A glutamine stands midway along an exposed helix of the target, a CMP/dCMP-type deaminase domain-containing protein from Frigoribacterium. Its polar amide is flanked by hydrophobic side chains, with charged residues toward either end of the helix. The starting design, an 82-residue minibinder, lays its second helix along this surface.

Target sequence: MTDRDDTFTALSVQRALENVEAGGKPFACLLVRDGEVVVEAVNHVAQTGDPTAHAEIRAIRAAAEQGITDLRGVVAYVTAYPCPMCLGALYYAQPDRVVYAVSREEEGEHYEDGNRLMSLATFYDEYAKGIDDRALPAEHGTADDATAPFVAWTARHAS

Starting binder: QSIADLRAQIAEAKAQNREIAARLRERVRAGAGNDPESRELTRQLLRAIRQIVKLHFQLFELREAQRRSRRRSSGSGSSRRQ

The two are predicted to dock like this:
């Protein structure tokens, strides 16, 4: 790990602990380009009740609000290895790489997330399951012409 | 201030951080994780982490300055032997 990576890894831990002191969950995300923090965010789930207000989600949204939509050259420094939701968000955001301070195993030794359908220990196992095997039931509904929005989109953006 | 000095200071600050964290973990295991003593340990932990971050930034700045100096002089030098 480079001196730069060590620096911003340590800073993500500091921000996470500051969030705990303020009543929040122990997670931070720093978006860093060329050695400069361009965005930082902490988890706001406890503060807002929004279950999706993870540090990574908030950082990506804050970057977009600032007009930073191209994340080439950006490294994301996160306190803990991302959950499946945040990993998916990072794939859409396309930073150059992610650096995490705490593995999911290490996190699990000290932290419990309290989620009903998916635990910290089983997050990725749950996502690897087929649709019918997941704890969250999903049903294929019926609607005439259900594909019409996709046809309309494609027609509007043809050529 | 040298890279070696900064690295030694970081190592010492990390050792202090680990000791504070270990004491806090013991109190959590004992069911005392939210009492005044544990809150003070958390503040101590945050101070230690802030010190580590400060030292890391100083090291980063010194390494950047060293890289610039090395670039200016690297085209002629070699210290392979002696």
């Amino acid at each position: 790990m480079t001196d730069r990576d060590d620096t911003f890894t340590a800073l993500s831990v500091q921000r996470a602990l500051e969030n705990v002191e303020a009543g929040g969950k122990p997670f931070a995300c720093l978006l860093v380009r060329d050695g400069e923090v361009v965005v930082e965010a902490v988890n706001h789930v406890a503060q807002t009740g929004d279950p999706t207000a993870h540090a990574e989600i908030r950082a990506i949204r804050a970057a977009a609000e600032q007009g930073i939509t191209d994340l080439r050259g950006v490294v994301a420094y996160v306190t803990a290895y991302p959950c499946p939701m945040c990993l998916g968000a990072l794939y859409y955001a396309q930073p150059d790489r992610v650096v995490y301070a705490v593995s999911r195993e290490e996190e699990g030794e000290h932290y419990e997330d309290g989620n009903r359908l998916m635990s910290l220990a089983t997050f990725y196992d749950e996502y690897a399951k087929g649709i019918d095997d997941r704890a969250l039931p999903a049903e294929h509904g019926t609607a005439d012409d259900a594909t019409a929005p996709f046809v309309a989109w494609t027609a509007r953006h043809a050529s | 201030q040298s890279i070696a000095d900064l690295r030694a200071q970081i190592a010492e600050a990390k050792a202090q951080n680990r000791e504070i964290a270990a004491r806090l973990r013991e109190r959590v295991r004992a069911g005392a994780g939210n009492d005044p003593e544990s809150r003070e340990l958390t503040r101590q932990l945050l101070r230690a982490i802030r010190q580590i971050v400060k030292l890391h930034f100083q090291l980063f700045e010194l390494r950047e300055a060293q890289r610039r100096s090395r670039r200016r002089s690297s085209g002629s030098g070699s210290s392979r032997r002696q």

All structures and outcomes here are computed, and none has been confirmed by experiment. Each step makes several changes to the incumbent, the best binder design so far.

Step 1 makes the changes L45→M, L46→K and I52→N. Both leucines rest on target L17, L46 also meets target E18, and I52 grazes target A10. The variant scores below the incumbent. K46 forms a salt bridge with target E21, but M45 has no lasting contact, and binder R50 loses its hold on target Q14 and E18. The new charge pair probably fails to repay these losses.

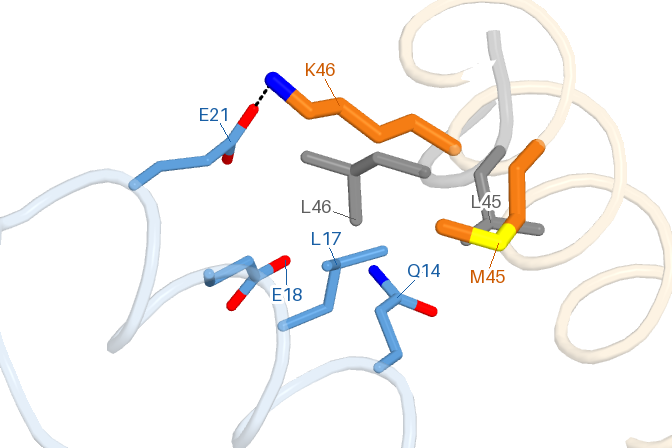
L46→K and L45→M are shown with old side chains in gray, new ones in orange, and target Q14, L17, E18 and E21 in blue. The close-ups each come from a single predicted structure, whose polar contacts are dashed; the description keeps to bonds found in a majority of the models.

Step 2 introduces N17→A, I49→Q and I52→V. Binder N17, in the first helix, has no stable target contact, while I49 lies against target Q14 and I52 brushes A10. Predicted binding is stronger, and this design becomes the incumbent. Q49 hydrogen-bonds to the backbone of target A10 and fits against V13, Q14 and L17, although binder L46 and R50 give up some packing. Since A17 and V52 add no contacts, the glutamine is a plausible contributor, but its effect is not isolated.

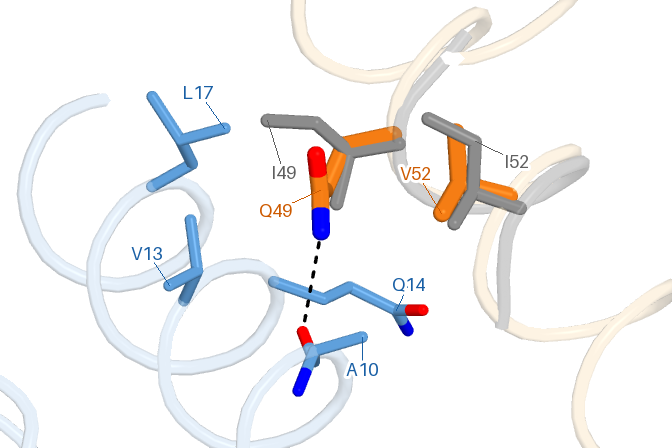
I49→Q and I52→V appear beside target A10, V13, Q14 and L17.

Step 3 tries Q49→F, R50→H and F57→H. Q49 bonds to the target backbone, R50 forms a salt bridge with target E18, and F57 covers target T7, F8 and L11. The variant comes out far behind in the prediction. No reliable complex emerges, so there are no new contacts to read. Phenylalanine cannot supply the amide's hydrogen bond, and a short, mostly neutral histidine is probably a poor substitute for arginine.

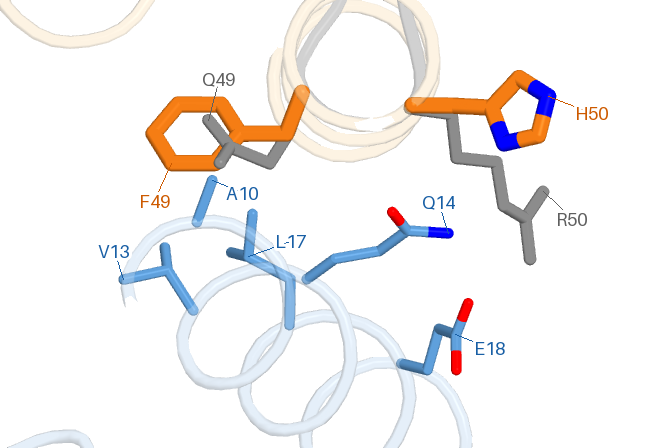
Q49→F and R50→H are drawn with target A10, V13, Q14, L17 and E18.

Step 4 combines L46→F, F57→Y and F60→L. On the target, L46 touches E18, F57 spans T7, F8 and L11, and F60 leans on R4. Predicted binding is about the same, and the incumbent stays. F46 reaches target L17 and E21, and L60 meets target D3, R4 and T7, but Y57 retains only T7 and binder R50 loses its salt bridge. Gains and losses may cancel.

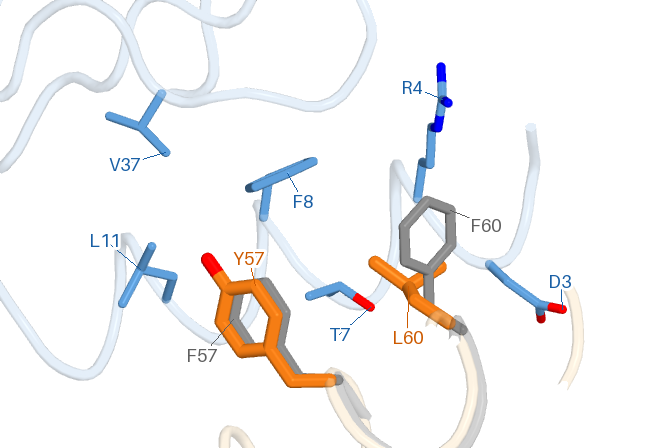
F57→Y and F60→L are seen near target D3, R4, T7, F8 and L11.

Step 5 brings E26→A, V53→T and R63→E. E26 has no lasting target partner, V53 sits among target A10, L11 and Q14, and R63 pairs with target D3. The variant scores about level with the incumbent and is not kept. T53, similar to valine in shape, hydrogen-bonds to target Q14 and the backbone of A10, and binder E64 gains a salt bridge with target R4. However, E63 puts a negative charge beside target D3, and that repulsion may offset the new bonds.

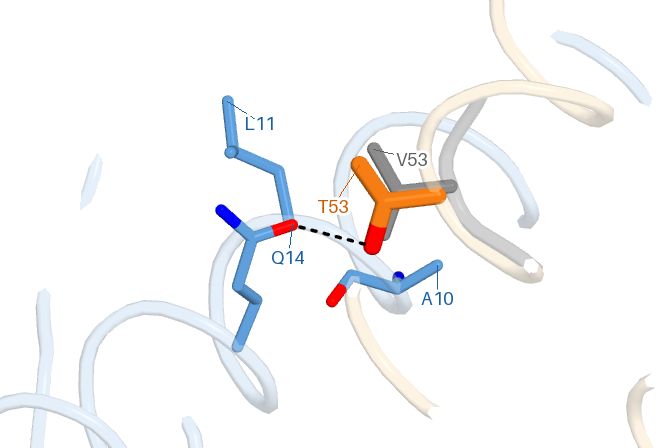
V53→T is shown with target A10, L11 and Q14.

In step 6 the changes are V53→M, F57→V and F60→D. The original side chains form a hydrophobic strip over target R4, T7, F8, A10, L11 and Q14. This design is expected to be a much weaker binder, and it cannot be placed on the target with confidence. Methionine may be too long for its niche, while valine and aspartate lack the broad surfaces of the rings they replace.

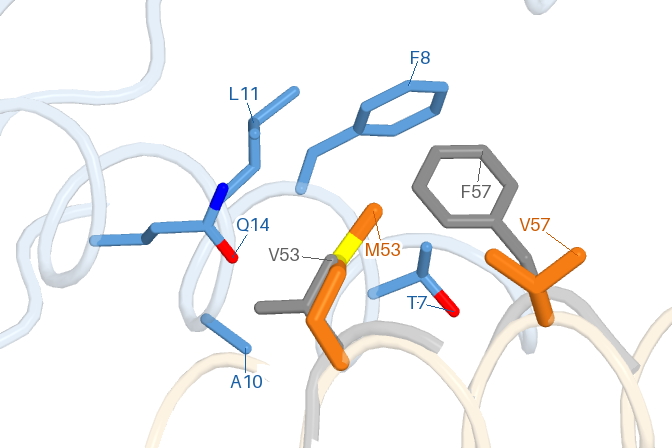
V53→M and F57→V appear with target T7, F8, A10, L11 and Q14.

Step 7 tests L46→P, R50→F and R63→N. L46 touches target E18, and the arginines form salt bridges with target E18 and D3, respectively. The changes are predicted to impair binding severely, leaving the binder's position uncertain. Proline lacks the backbone NH needed within a helix and may distort it, and neither arginine's replacement can pair its charge with a target carboxylate.

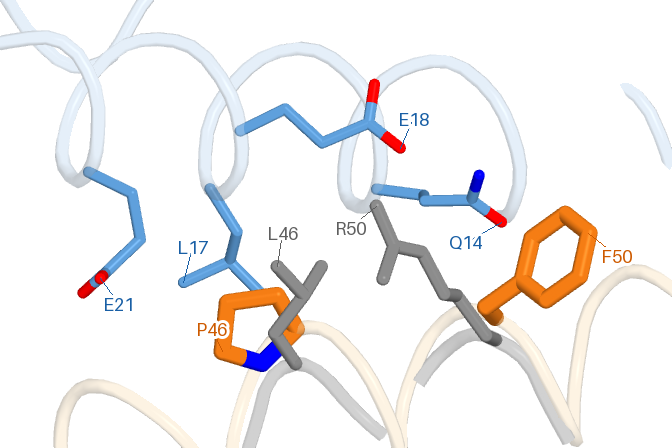
L46→P and R50→F are laid onto the incumbent's pose beside target Q14, L17, E18 and E21.

Step 8 pairs L45→R with Q49→M. Both original residues touch target L17, and Q49 also contacts target V13, Q14 and the backbone of A10. Predicted binding is far weaker, with no dependable arrangement of the chains. Arginine brings charge to a hydrophobic spot, and methionine has roughly the reach of glutamine without its hydrogen-bond donor. Either could be responsible.

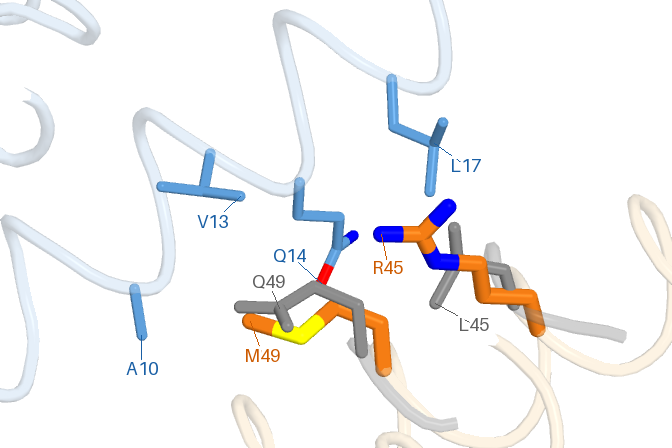
Q49→M and L45→R are drawn near target A10, V13, Q14 and L17.

Step 9 makes L46→F and F57→K, replacing a leucine next to target E18 and the ring over target T7, F8 and L11. The variant scores far below the incumbent and yields no trustworthy complex. Because F46 is tolerated in step 4, suspicion falls on the lysine, whose charge seems ill suited to a largely nonpolar patch.

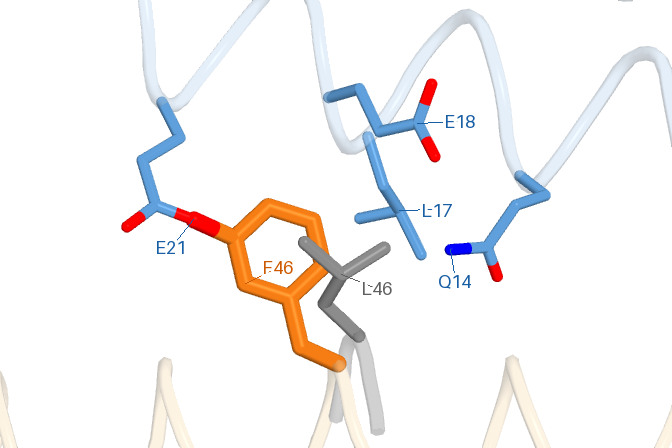
L46→F is seen with target Q14, L17, E18 and E21.

Step 10 applies F57→L and R63→K to that same ring and to the arginine paired with target D3. The design comes out behind in the prediction. K63 preserves the salt bridge, whereas L57 touches target T7 but neither F8 nor L11. Y57 sheds the same contacts in step 4 without a net penalty, so these losses alone do not explain the result. An aromatic ring may matter here, or the other changes in step 4 may compensate.

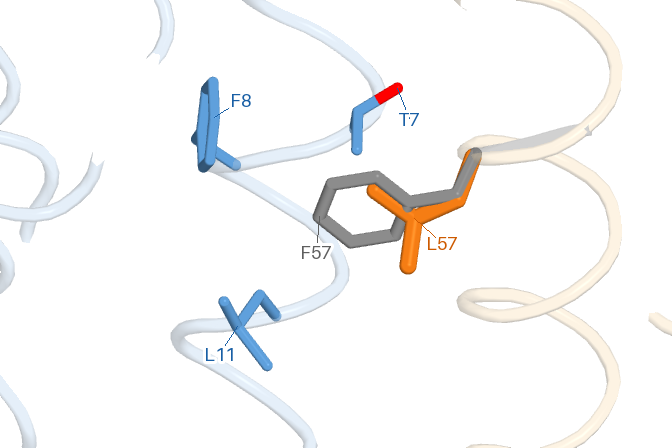
F57→L appears beside target T7, F8 and L11.

Step 11 introduces R50→Q, V53→I and R63→E. The arginines pair with target E18 and D3, and V53 nestles against target A10, L11 and Q14. A much weaker binder is expected, and no convincing placement is found. E63 is tolerated in step 5, but here both arginines are gone, which probably leaves a poor match for the acidic target helix. The larger isoleucine may also crowd its neighbours.

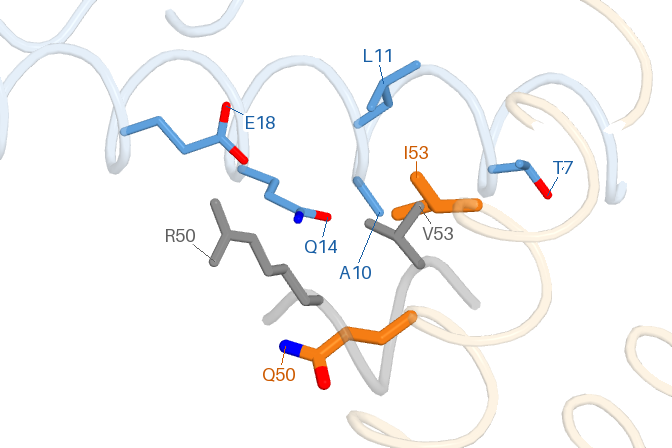
V53→I and R50→Q are shown with target T7, A10, L11, Q14 and E18.

Step 12 consists of R7→E and H56→D. Binder R7 only skims target D3, while H56 rests on target D6 and T7. Predicted binding is much weaker, and the interface is left undefined. Both changes put carboxylates near target aspartates, so charge repulsion is a likely cause.

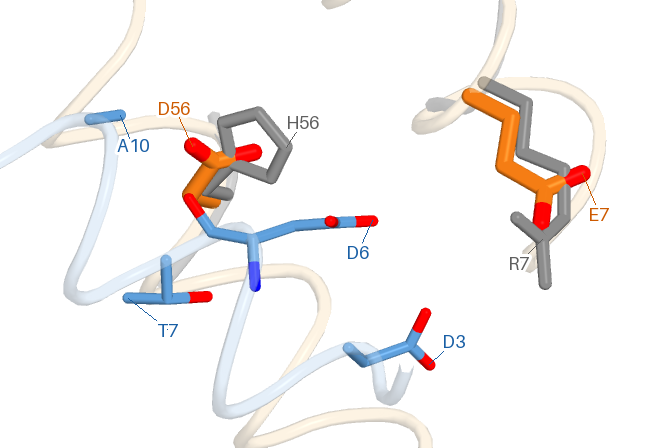
H56→D and R7→E are overlaid on the incumbent's pose near target D3, D6, T7 and A10.

Step 13 combines T42→F and V53→T. T42 touches target E21, and V53 meets target A10, L11 and Q14. The pair is predicted to improve binding, and both changes pass into a new incumbent. F42 spreads across target L17, V20 and E21, while T53 keeps the valine's packing and hydrogen-bonds to target Q14 and the A10 backbone. Binder R50 also settles against target E18, and H56 against target A10. Wider hydrophobic cover and the added hydrogen bonds may both help, this time without the E63 that accompanies T53 in step 5.

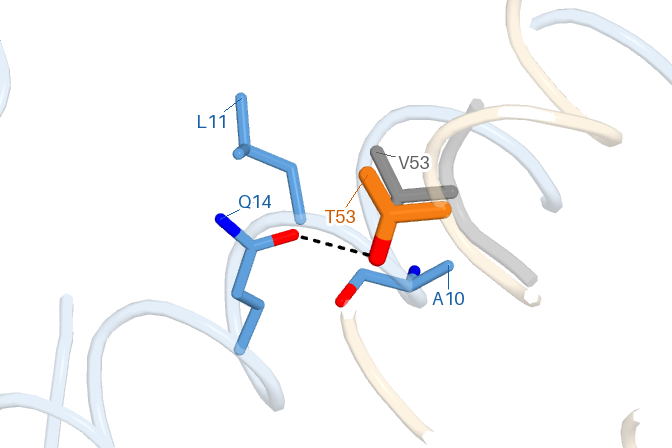
V53→T is drawn beside target A10, L11 and Q14.

Step 14 tries Q49→L, R50→N and F57→W. Q49 bonds to the backbone of target A10, R50 contacts target Q14 and E18, and F57 covers target T7, F8 and L11. The variant falls far behind in the prediction, with no credible bound structure. Leucine cannot make the hydrogen bond, nor asparagine the salt bridge. Those losses might suffice, so little can be concluded about tryptophan.

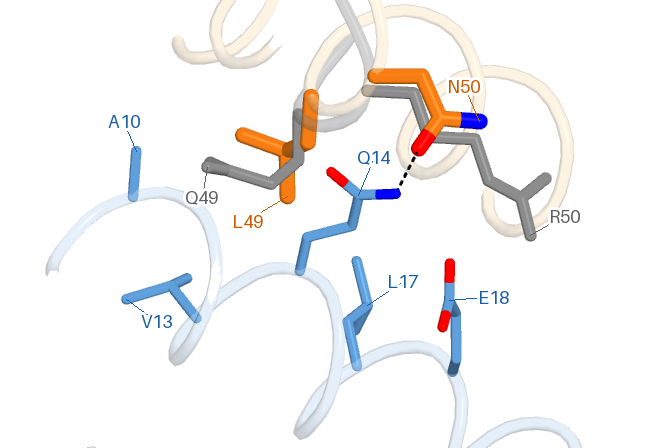
Q49→L and R50→N appear with target A10, V13, Q14, L17 and E18.

Step 15 makes L46→A, Q49→E and V52→I. In this incumbent L46 lies on target L17 and E18, Q49 bonds to the backbone of target A10, and V52 grazes that alanine. The design scores far below the incumbent, and its contacts cannot be assigned reliably. Glutamate has the shape of glutamine but cannot donate a hydrogen bond to a backbone carbonyl, and alanine probably sacrifices packing as well.

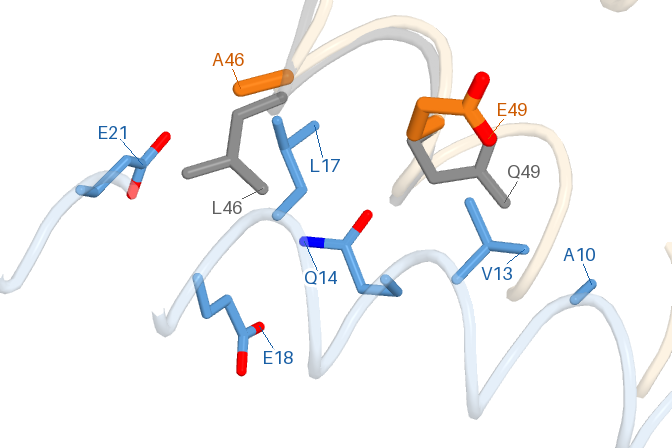
Q49→E and L46→A are seen near target A10, V13, Q14, L17, E18 and E21.

Step 16 introduces S2→T in a loop and R29→K in the first helix, where neither original residue keeps contact with the target. Predicted binding is essentially unchanged, and the incumbent is retained. The new residues find no stable partner either, which likely explains the indifference.

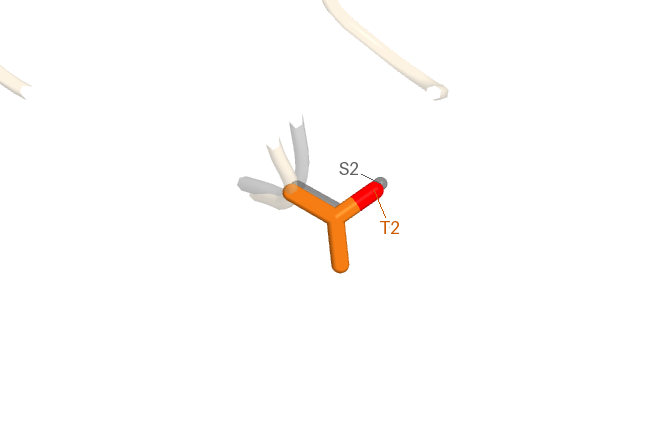
S2→T is shown with no target residue close enough to draw.

Step 17 pairs R25→S with L46→D. R25 makes glancing contact with target H110, and L46 rests on target L17 and E18. The changes are predicted to impair binding greatly, and no well-defined complex results. Aspartate would remove hydrophobic cover from target L17 and face the like charge of E18, although a contribution from S25 cannot be excluded.

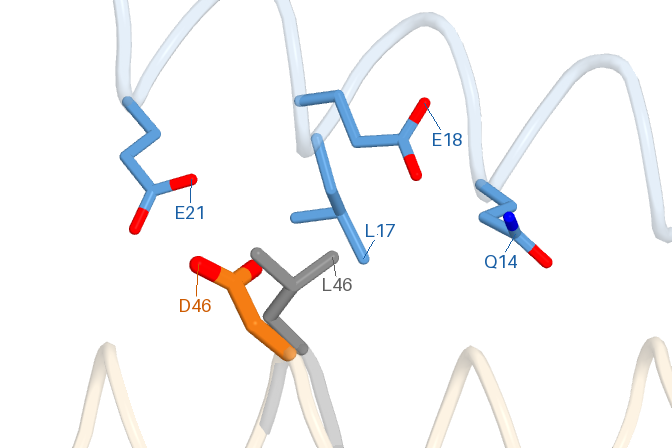
L46→D is superimposed on the incumbent's pose beside target Q14, L17, E18 and E21.

The best design overall is that of step 13, which carries N17→A, I49→Q and I52→V from step 2 together with T42→F and V53→T. It is expected to be a stronger binder than the starting design, and its interface is modelled with confidence.

Final binder: QSIADLRAQIAEAKAQAREIAARLRERVRAGAGNDPESRELFRQLLRAQRQVTKLHFQLFELREAQRRSRRRSSGSGSSRRQ

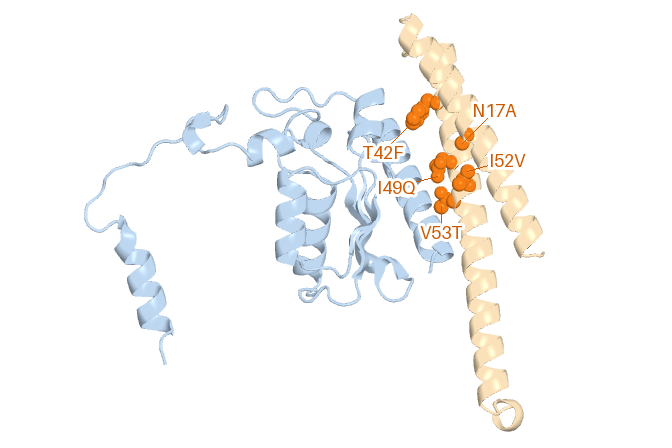
The final complex shows the target in pale blue and the binder in pale orange, with side chains that differ from the start as orange spheres.

The predictions favor a binder helix that follows the changing chemistry of the target helix, although grouped changes make each individual preference an inference. At the centre they favor neutral hydrogen-bond donors, Q49 and the compact T53, which flank target Q14 and reach the backbone of A10. On either side they favor hydrophobic bulk: F42, L45 and L46 around target L17, F57 over target T7, F8 and L11, and F60 against target R4 and T7. Binder H56 and L59 extend the packing toward target D6 and D3. There is some latitude, since F46, Y57 and L60 are tolerated together.

Around this core the predictions favor complementary charge, with binder R50 facing target E18, binder R7 and R63 facing target D3, and binder E64 facing target R4. Every variant that replaces Q49 or R50 scores far lower, so both are best preserved. The predictions also argue against charged residues at binder positions 45, 46, 57 and 60, acidic residues at 7 and 56, larger side chains at 53, smaller ones at 57, and proline within the contact helix.